Tuning a nanobody against cardiac calsequestrin

Calsequestrin-2 (UniProt O14958) is the calcium storage protein of the sarcoplasmic reticulum in heart muscle. The site studied here combines lysine-rich helices, a small hydrophobic patch, and neighbouring strands and loops that offer backbone groups and aspartates.

The target sequence: LNFPTYDGKDRVVSLSEKNFKQVLKKYDLLCLYYHEPVSSDKVTQKQFQLKEIVLELVAQVLEHKAIGFVMVDAKKEAKLAKKLGFDEEGSLYILKGDRTIEFDGEFAADVLVEFLLDLIEDPVEIISSKLEVQAFERIEDYIKLIGFFKSEDSEYYKAFEEAAEHFQPYIKFFATFDKGVAKKLSLKMNEVDFYEPFMDEPIAIPNKPYTEEELVEFVKEHQRPTLRRLRPEEMFETWEDDLNGIHIVAFAEKSDPDGYEFLEILKQVARDNTDNPDLSILWIDPDDFPLLVAYWEKTFKIDLFRPQIGVVNVTDADSVWMEIPDDDDLPTAEELEDWIEDVLSGKIN

The starting nanobody: QVQLQESGGGLVQAGGSLRLSCTTSGFKIDKNAFSWFRQAPGEEREFVGAISWSGSSTDYADSVKGRFTISRDNAKNTFYLQMNSLKTEDTAVYYCAKSRYRYFDDTPSQYDYWGQGTQVTVSS

This is the structural model for those sequences.
């Protein structure tokens, strides 16, 4: 994103008991920073000022959208925070309709702008043409769902849309009302297909037609794919979702020929091992995290812009990385599978 | 089709304890604030206490602070009012109520759905 210079206009509103009802009624979407008390410590004051500037920039970029930007001081407005139900000082909350979303991603202007723009979109994208089917099929690195329904008035479509709202903007929900589109995608009336990232075939969700609760539960049970991309807008939540205290981490720069080839090998390994519930490979494209590259290179003692696969202990950040020599051929799918088996069996830690 | 139903009321001696339940349906209990109110004969409904949508915070009327505790069980869609050290002045019909909003307040007009009430009688 290309960001303008901050114009100095104050757009972020400080909430108090006197104004909060009025502000909450004014906006359907509200970005709320529940900040720690600002102490006399210079470091803490500077950190708060940087986050305030980020929010002011986001508010400036999105000033033509119906999005409110507010903050609540945890000490000065403790009674208000109690009424609003906030318990994590320093957290960013997104209030959309009756949803409260705790933002668990990088506190950066570009990340927040894209996150908020995704939230103001309809939770379900309607597909009605061959070109739109092709666009849907090209999305391979997200969890996505697609359903065929009679119309927007269908109770089954409404349940699907409500499920989509639960996962917006992290999981992509699509629907069609067109029989031709449904035929191209092999969808039966009221059927929903679930696509794991990078897999050849979707899973038809069993026992149609579905309630909202059944769809939400199915998606929750399937949120850890065999190969998944780490994304800035949910990076901390994804990192908390480890398997037995470890992550298998793969660095592959998609824009680089060797990184692209390594990612294709990782996709094949994932396809061949999707039935293994103990395996979830976390793919990181270093181009997505320019501010973290230096930190990760120092921490893991590797070159992030070369193909890498390793295991990281979530408690102490200890890591072990497979040797992929400079200028040698990339490991084969079989060599990766053998290394992964050694990790999962505890032979490598 | 929001529904609230109180239970657990009855007769209890002063100094005793009682636990009220509010079983809910037709809404997700983690989306709205929720409150208990009470009404003695000839009096207006009085705020007893509230729990936030997240369950992270509670608030109580001064008359019941330290004696009453609100909690919830998300799996059972149920809110509770634990009443300890009961006094004769706690005698009332107790109501559970769903806030119109994600926040709570002590004003009855903020609540759009109410239970039918359960009688609590505290004898000396």
């Amino acid at each position: 994103l290309n960001f303008p210079t901050y114009d100095g206009k104050d757009r972020v509103v400080s909430l108090s008991e006197k104004n909060f009802k009025q502000v909450l009624k004014k906006y359907d979407l509200l970005c709320l920073y529940y900040h720690e008390p600002v102490s006399s410590d210079k470091v803490t004051q500077k950190q708060f000022q940087l986050k305030e500037i980020v929010l002011e920039l986001v508010a400036q970029v999105l000033e033509h959208k119906a999005i409110g930007f507010v903050m609540v001081d945890a000490k000065k407005e403790a009674k208000l925070a109690k009424k609003l139900g906030f318990d994590e000082e320093g957290s960013l909350y997104i209030l959309k309709g009756d949803r409260t979303i705790e933002f668990d991603g990088e506190f950066a202007a570009d990340v927040l702008v894209e996150f908020l723009l995704d939230l103001i979109e309809d939770p379900v994208e309607i597909i009605s043409s061959k070109l739109e089917v092709q666009a849907f099929e090209r999305i391979e690195d997200y969890i996505k769902l697609i359903g065929f329904f009679k119309s927007e008035d269908s109770e089954y479509y409404k349940a699907f849309e409500e499920a989509a709202e639960h996962f917006q903007p992290y999981i992509k929900f699509f629907a069609t009302f067109d029989k031709g589109v449904a035929k191209k995608l092999s969808l039966k009336m009221n059927e929903v297909d679930f696509y794991e990232p990078f897999m050849d075939e979707p899973i038809a969700i069993p026992n149609k037609p579905y309630t909202e609760e059944e769809l939400v539960e199915f998606v929750k049970e399937h949120q850890r794919p065999t190969l998944r991309r780490l994304r800035p807008e949910e990076m901390f939540e994804t990192w908390e979702d480890d398997l037995n205290g470890i992550h298998i981490v793969a660095f592959a720069e998609k824009s680089d020929p060797d990184g692209y080839e390594f990612l294709e090998i990782l996709k094949q390994v994932a396809r061949d091992n999707t039935d293994n519930p103990d395996l979830s490979i976390l793919w990181i494209d270093p181009d997505d995290f320019p501010l973290l590259v230096a930190y990760w290179e120092k921490t893991f003692k590797i070159d992030l812009f070369r193909p890498q696969i390793g295991v990281v202990n979530v408690t102490d950040a200890d890591s072990v990385w497979m040797e992929i020599p400079d200028d040698d051929d990339l490991p084969t799918a079989e060599e990766l599978e053998d290394w992964i088996e050694d990790v999962l069996s505890g032979k490598i830690n | 089709q929001v529904q609230l139903q109180e239970s657990g009321g009855g007769l209890v001696q002063a100094g005793g304890s009682l636990r009220l339940s509010c079983t809910t349906s037709g809404f997700k209990i983690d989306k709205n604030a929720f409150s208990w109110f009470r009404q003695a004969p000839g009096e207006e409904r009085e705020f007893v206490g509230a729990i936030s949508w997240s369950g992270s915070s509670t608030d109580y009327a001064d008359s019941v602070k330290g004696r009453f505790t609100i909690s919830r069980d998300n799996a059972k869609n149920t809110f509770y009012l634990q009443m300890n050290s009961l006094k004769t002045e706690d005698t009332a019909v107790y109501y559970c109520a769903k806030s119109r909003y994600r926040y709570f307040d002590d004003t009855p007009s903020q609540y759009d759905y109410w239970g039918q009430g359960t009688q609590v009688t505290v004898s000396s």

Residues are numbered sequentially along each chain, without an antibody numbering scheme. All structures and outcomes here are computed predictions, judged at the binding interface, and none is measured.

At the start, the binder's CDR2 loop runs along target residues Lys82 to Asp87, CDR1 touches Asp98, and CDR3 reaches both the helices and the strands. Each round mutates the running best, initially this starting design.

What does T58D do in CDR2? The predicted effect is probably negative, so the starting design stays. Binder Thr58 hydrogen bonds to target Lys82 through its backbone, and Asp58 keeps that bond without adding a salt bridge. Meanwhile, binder Tyr103 loses its contact with target Lys83. An acid placed near a lysine does not necessarily pair with it.

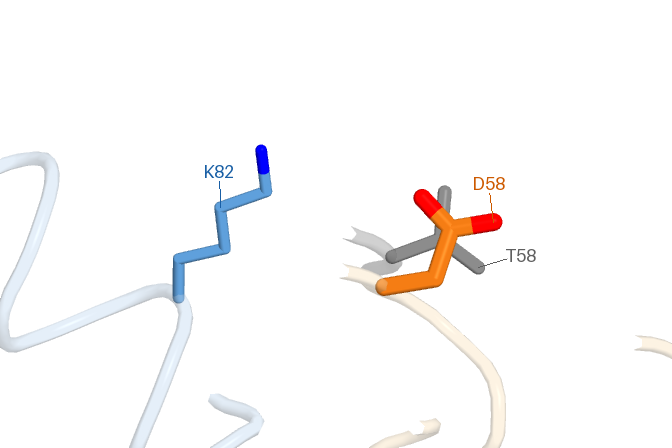
T58D beside target Lys82, with the old side chain in gray, the new one in orange and the target in blue. These views use one predicted model apiece and draw its polar contacts as dashes; some don't hold up in repeat predictions, and the text doesn't count them.

How does Y101W fare in CDR3? It gives a predicted loss and is dropped. Binder Tyr101 only grazes target Lys25, yet with tryptophan the nanobody can no longer be placed reliably. The larger ring may not fit the loop, though such a light contact explains little.

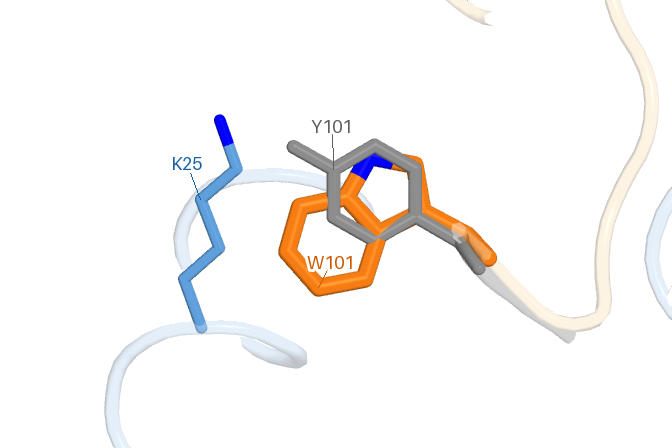
Y101W with target Lys25.

What about N32Y+Q110E? Predicted binding is improved, and the pair joins the running best. In CDR1, Asn32 has no consistent partner, while the longer Tyr32 hydrogen bonds to target Asp98. In CDR3, Gln110 only brushes target Lys21, while the similarly shaped but charged Glu110 rests against it and forms a salt bridge. Binder Tyr101 also settles against target Lys25. Both mutations make chemical sense, but their contributions cannot be separated.

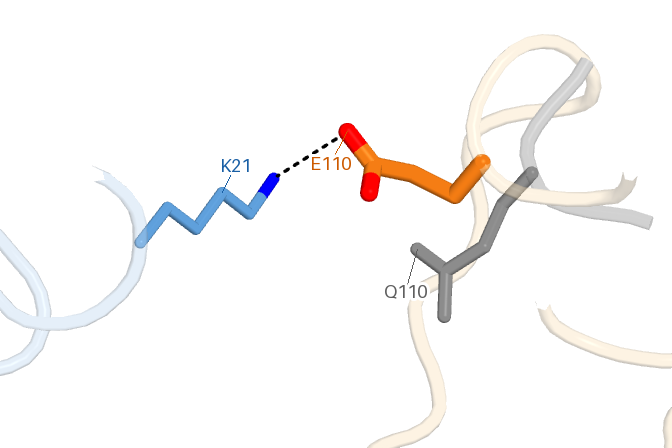
Q110E with target Lys21.

What happens with R102K+E110Q? Predicted affinity decreases sharply, and neither mutation is kept. Binder Arg102 lies against target Leu95 and Asp98 and hydrogen bonds to Thr100 and the backbone of Gly97 and Asp98. Lysine keeps the charge but lacks arginine's flat, branched set of donors, and Gln110 removes the charge that pairs with target Lys21. Either or both could explain why the variant has no dependable binding position.

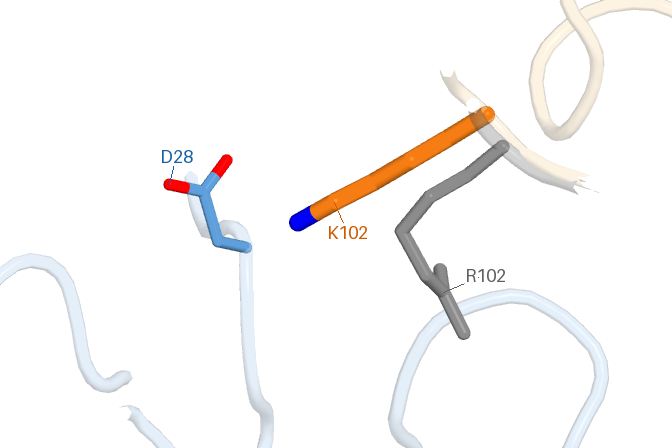
R102K with target Asp28, the old binder laid onto the new pose.

And D105K+E110Q? The result is a large predicted loss, leaving the running best as it is. Binder Asp105 forms salt bridges with target Lys21 and Lys83, and Glu110 also pairs with Lys21. The variant removes both acids and adds a positive charge where those lysines would sit, and its docking becomes uncertain. Charge mismatch is a likely cause, though neither mutation is tested alone.

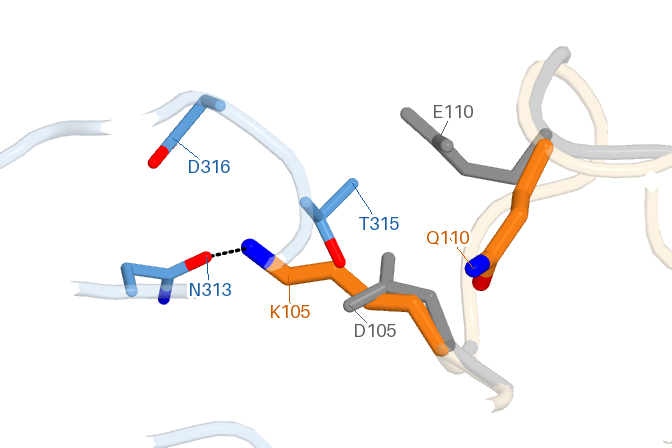
D105K+E110Q with target Asn313, Thr315 and Asp316, the old binder laid onto the new pose.

What does D106F do, one position along? Predicted binding is essentially unchanged, so Asp106 stays. The aspartate has no lasting contact with the target, and Phe106 only skims target Lys83. Elsewhere, binder Tyr32 and Trp53 gain packing against target Asp98 and Gly85, respectively, while binder Thr58, Tyr101 and Arg102 each lose a contact. These shifts may simply cancel.

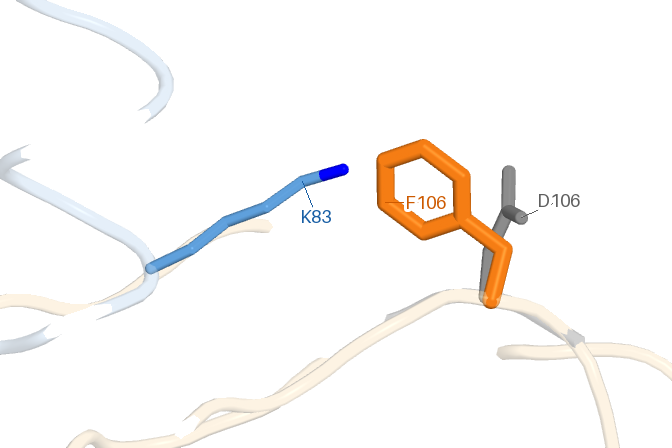
D106F with target Lys83.

How about D106W at the same spot? The predicted effect is strongly negative, and the mutation is discarded. No convincing bound arrangement emerges. Since phenylalanine is tolerated, losing the acid is unlikely to be the whole cause. Tryptophan's extra bulk may disturb CDR3, but the contacts do not show how.

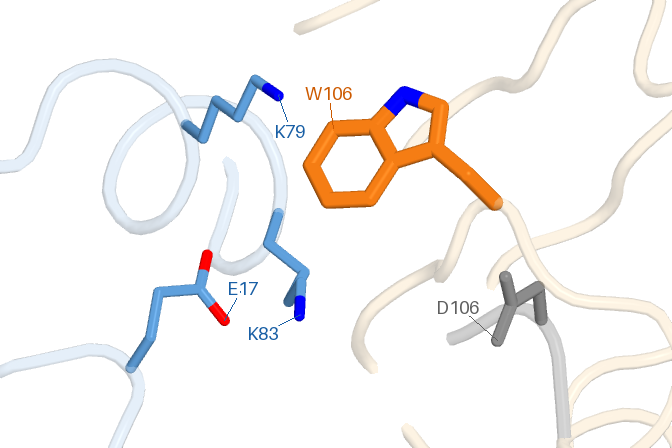
D106W with target Glu17, Lys79 and Lys83.

What comes of F104W? Predicted affinity increases, and Trp104 is carried forward. Binder Phe104 lies against target Lys82 and Lys83 and shares a backbone hydrogen bond with Lys83. Trp104 retains only the packing against Lys83, while binder Arg102 shifts a hydrogen bond from the backbone of target Asp98 to that of Arg99. A broader ring may cover the lysine's hydrocarbon stem better, but the contacts alone do not account for the gain.

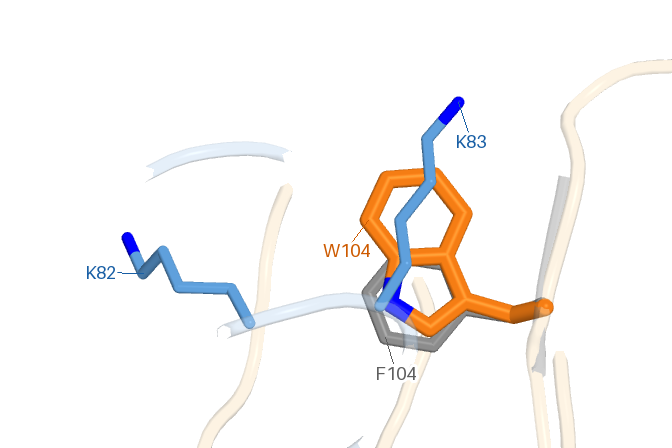
F104W with target Lys82 and Lys83.

Where does K31Q+S57D lead? Predicted binding is greatly reduced, and the pair is set aside. In the running best, binder Lys31 forms a salt bridge with target Asp98, and binder Ser57 touches target Lys82 and hydrogen bonds to its backbone. Glutamine cannot make that salt bridge, and aspartate lacks serine's hydroxyl donor. Either change could contribute to the absence of a reliable complex.

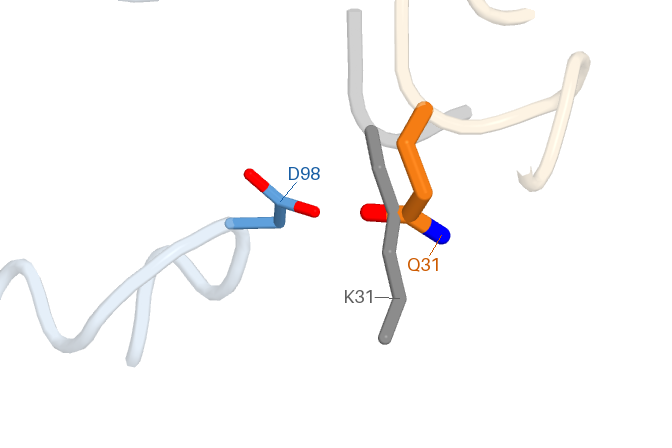
K31Q with target Asp98.

What is the effect of Y32H? It brings a large predicted loss, so Tyr32 remains. The tyrosine both presses against target Asp98 and hydrogen bonds to it, whereas the shorter histidine hardly reaches it. Binder Lys31 loses its salbridge to Asp98 too, and a salt bridge gained between binder Asp59 and target Lys82 does not compensate. Tyrosine's reach and hydroxyl appear to hold this part of CDR1 in place.

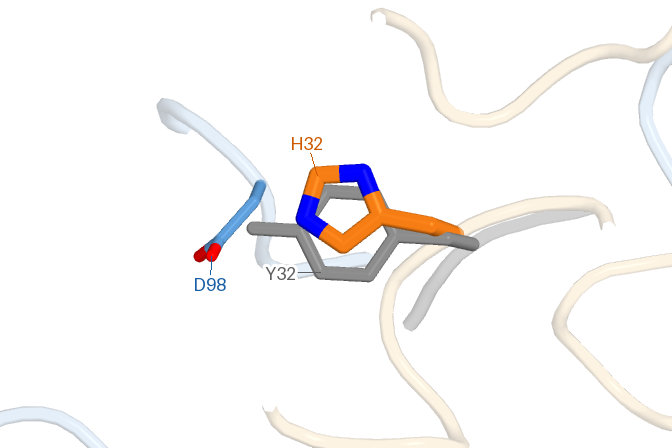
Y32H with target Asp98.

How does K31R+Y103F compare? The predicted effect is about neutral, and the running best stands. Binder Arg31 keeps the salt bridge to target Asp98 and adds one to Glu165, but also meets the like-charged Arg99. Binder Phe103 retains tyrosine's contacts with target Phe20, Lys21, Leu24 and Leu84, losing only Lys83. The ring seems to do most of the packing, although a gain from one mutation could hide a loss from the other.

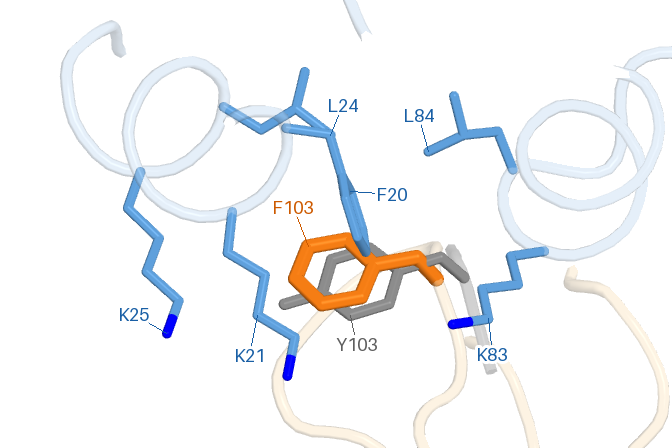
Y103F with target Phe20, Lys21, Leu24, Lys25, Lys83 and Leu84.

What if the pair is K31R+S57T? This gives a predicted gain and becomes the running best. Binder Arg31 again pairs with target Asp98 and lies against Arg99 despite their shared positive charge. Binder Thr57 preserves serine's hydrogen bond to the backbone of target Lys82 and adds contact with Gly85, plausibly through its extra methyl group. Nearby, binder Ser56 switches its hydrogen bond from target Gly85 to Asp87, and binder Trp104 reaches target Lys82. The credit belongs to the pair.

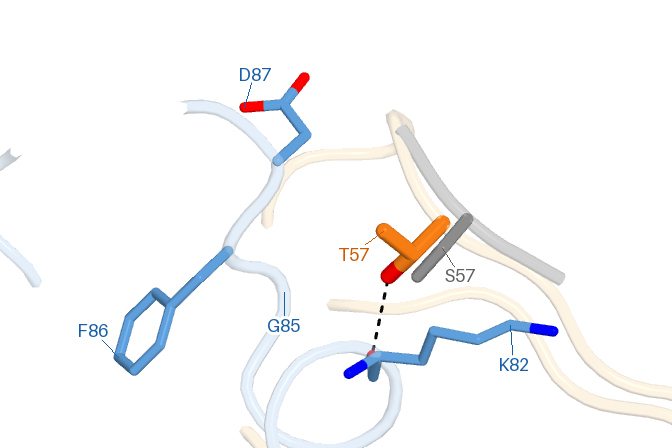
S57T with target Lys82, Gly85, Phe86 and Asp87.

What does S52Q do in CDR2? Predicted affinity decreases steeply, so Ser52 stays. The serine sits lightly against target Lys82, Lys83 and Gly85. Glutamine hydrogen bonds to the backbone of both lysines and presses on Gly85, but binder Ser54 loses its bond to target Gly85, and binder Ser56 and Tyr32 lose packing. The longer side chain probably displaces its neighbours, at a cost its new bonds cannot repay.

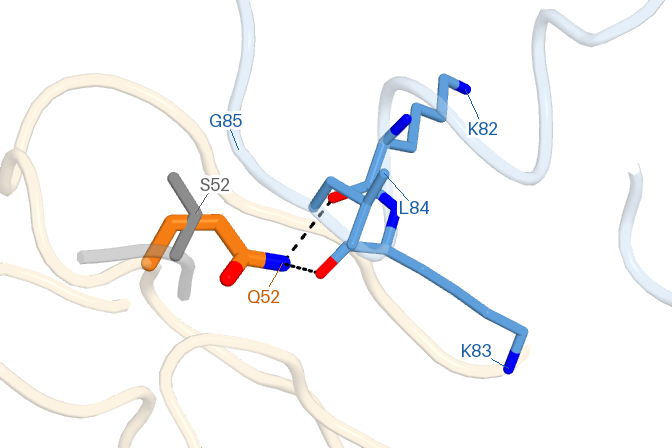
S52Q with target Lys82, Lys83, Leu84 and Gly85.

How does Y103W turn out? Predicted binding is about the same, and Tyr103 is retained. Trp103 touches all of tyrosine's partners plus target Lys25, which also gains a hydrogen bond with binder Tyr101. Binder Thr57, however, loses contact with target Gly85. The patch seems to have room for a larger ring without rewarding it.

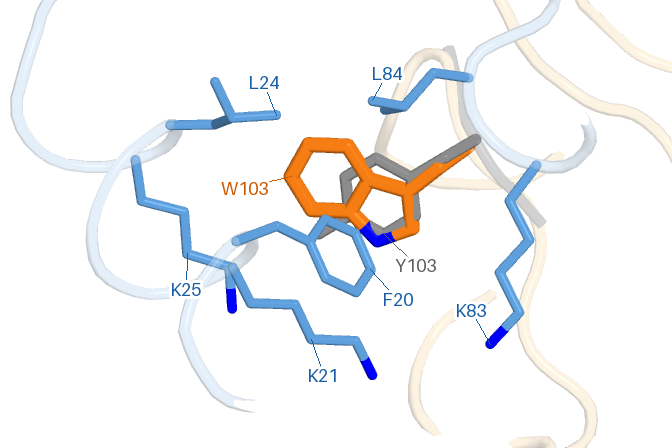
Y103W with target Phe20, Lys21, Leu24, Lys25, Lys83 and Leu84.

The best design overall carries K31R+N32Y+S57T+F104W+Q110E. Its predicted binding is greatly improved over the start, and its interface is modelled with confidence.

Its sequence: QVQLQESGGGLVQAGGSLRLSCTTSGFKIDRYAFSWFRQAPGEEREFVGAISWSGSTTDYADSVKGRFTISRDNAKNTFYLQMNSLKTEDTAVYYCAKSRYRYWDDTPSEYDYWGQGTQVTVSS

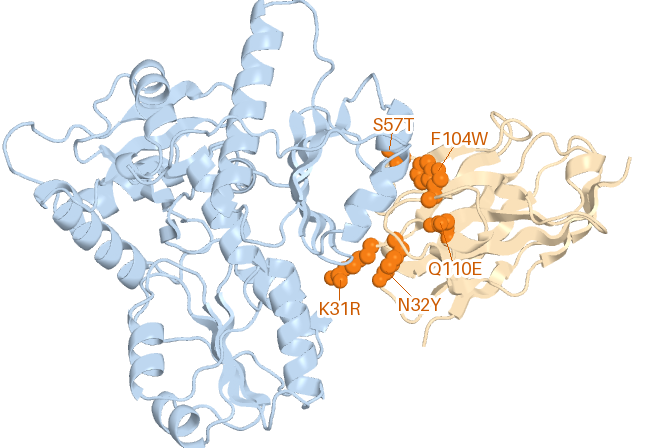
The whole final complex, with the target in pale blue, the binder in pale orange and the side chains that differ from the start as orange spheres.

Against this target, the predictions favor a CDR3 that combines acids with aromatics. Binder Asp105 and Glu110 pair with target Lys21, while binder Trp104 covers target Lys82 and Lys83. An aromatic ring at binder position 103 sits on target Phe20, Leu24 and Leu84, with no clear preference among the rings tried. Arginine at binder position 102 supplies hydrogen bonds to the target stretch from Gly97 to Thr100.

In CDR1, they favor a positive residue at 31 and tyrosine at 32, both facing target Asp98. Binder Lys28, never varied, also pairs with target Glu162 and Glu212 in the final model. In CDR2, small hydroxyl side chains suit the target's Lys82 to Asp87 segment, notably serine at binder position 52 and threonine at 57.

The predictions argue against tryptophan at binder positions 101 and 106, glutamine at 52, histidine at 32 and probably aspartate at 58. They also disfavor combinations that strip away the charges facing the target's lysines or Asp98. An added contact is worth seeking mainly when the rest of the interface can stay in place.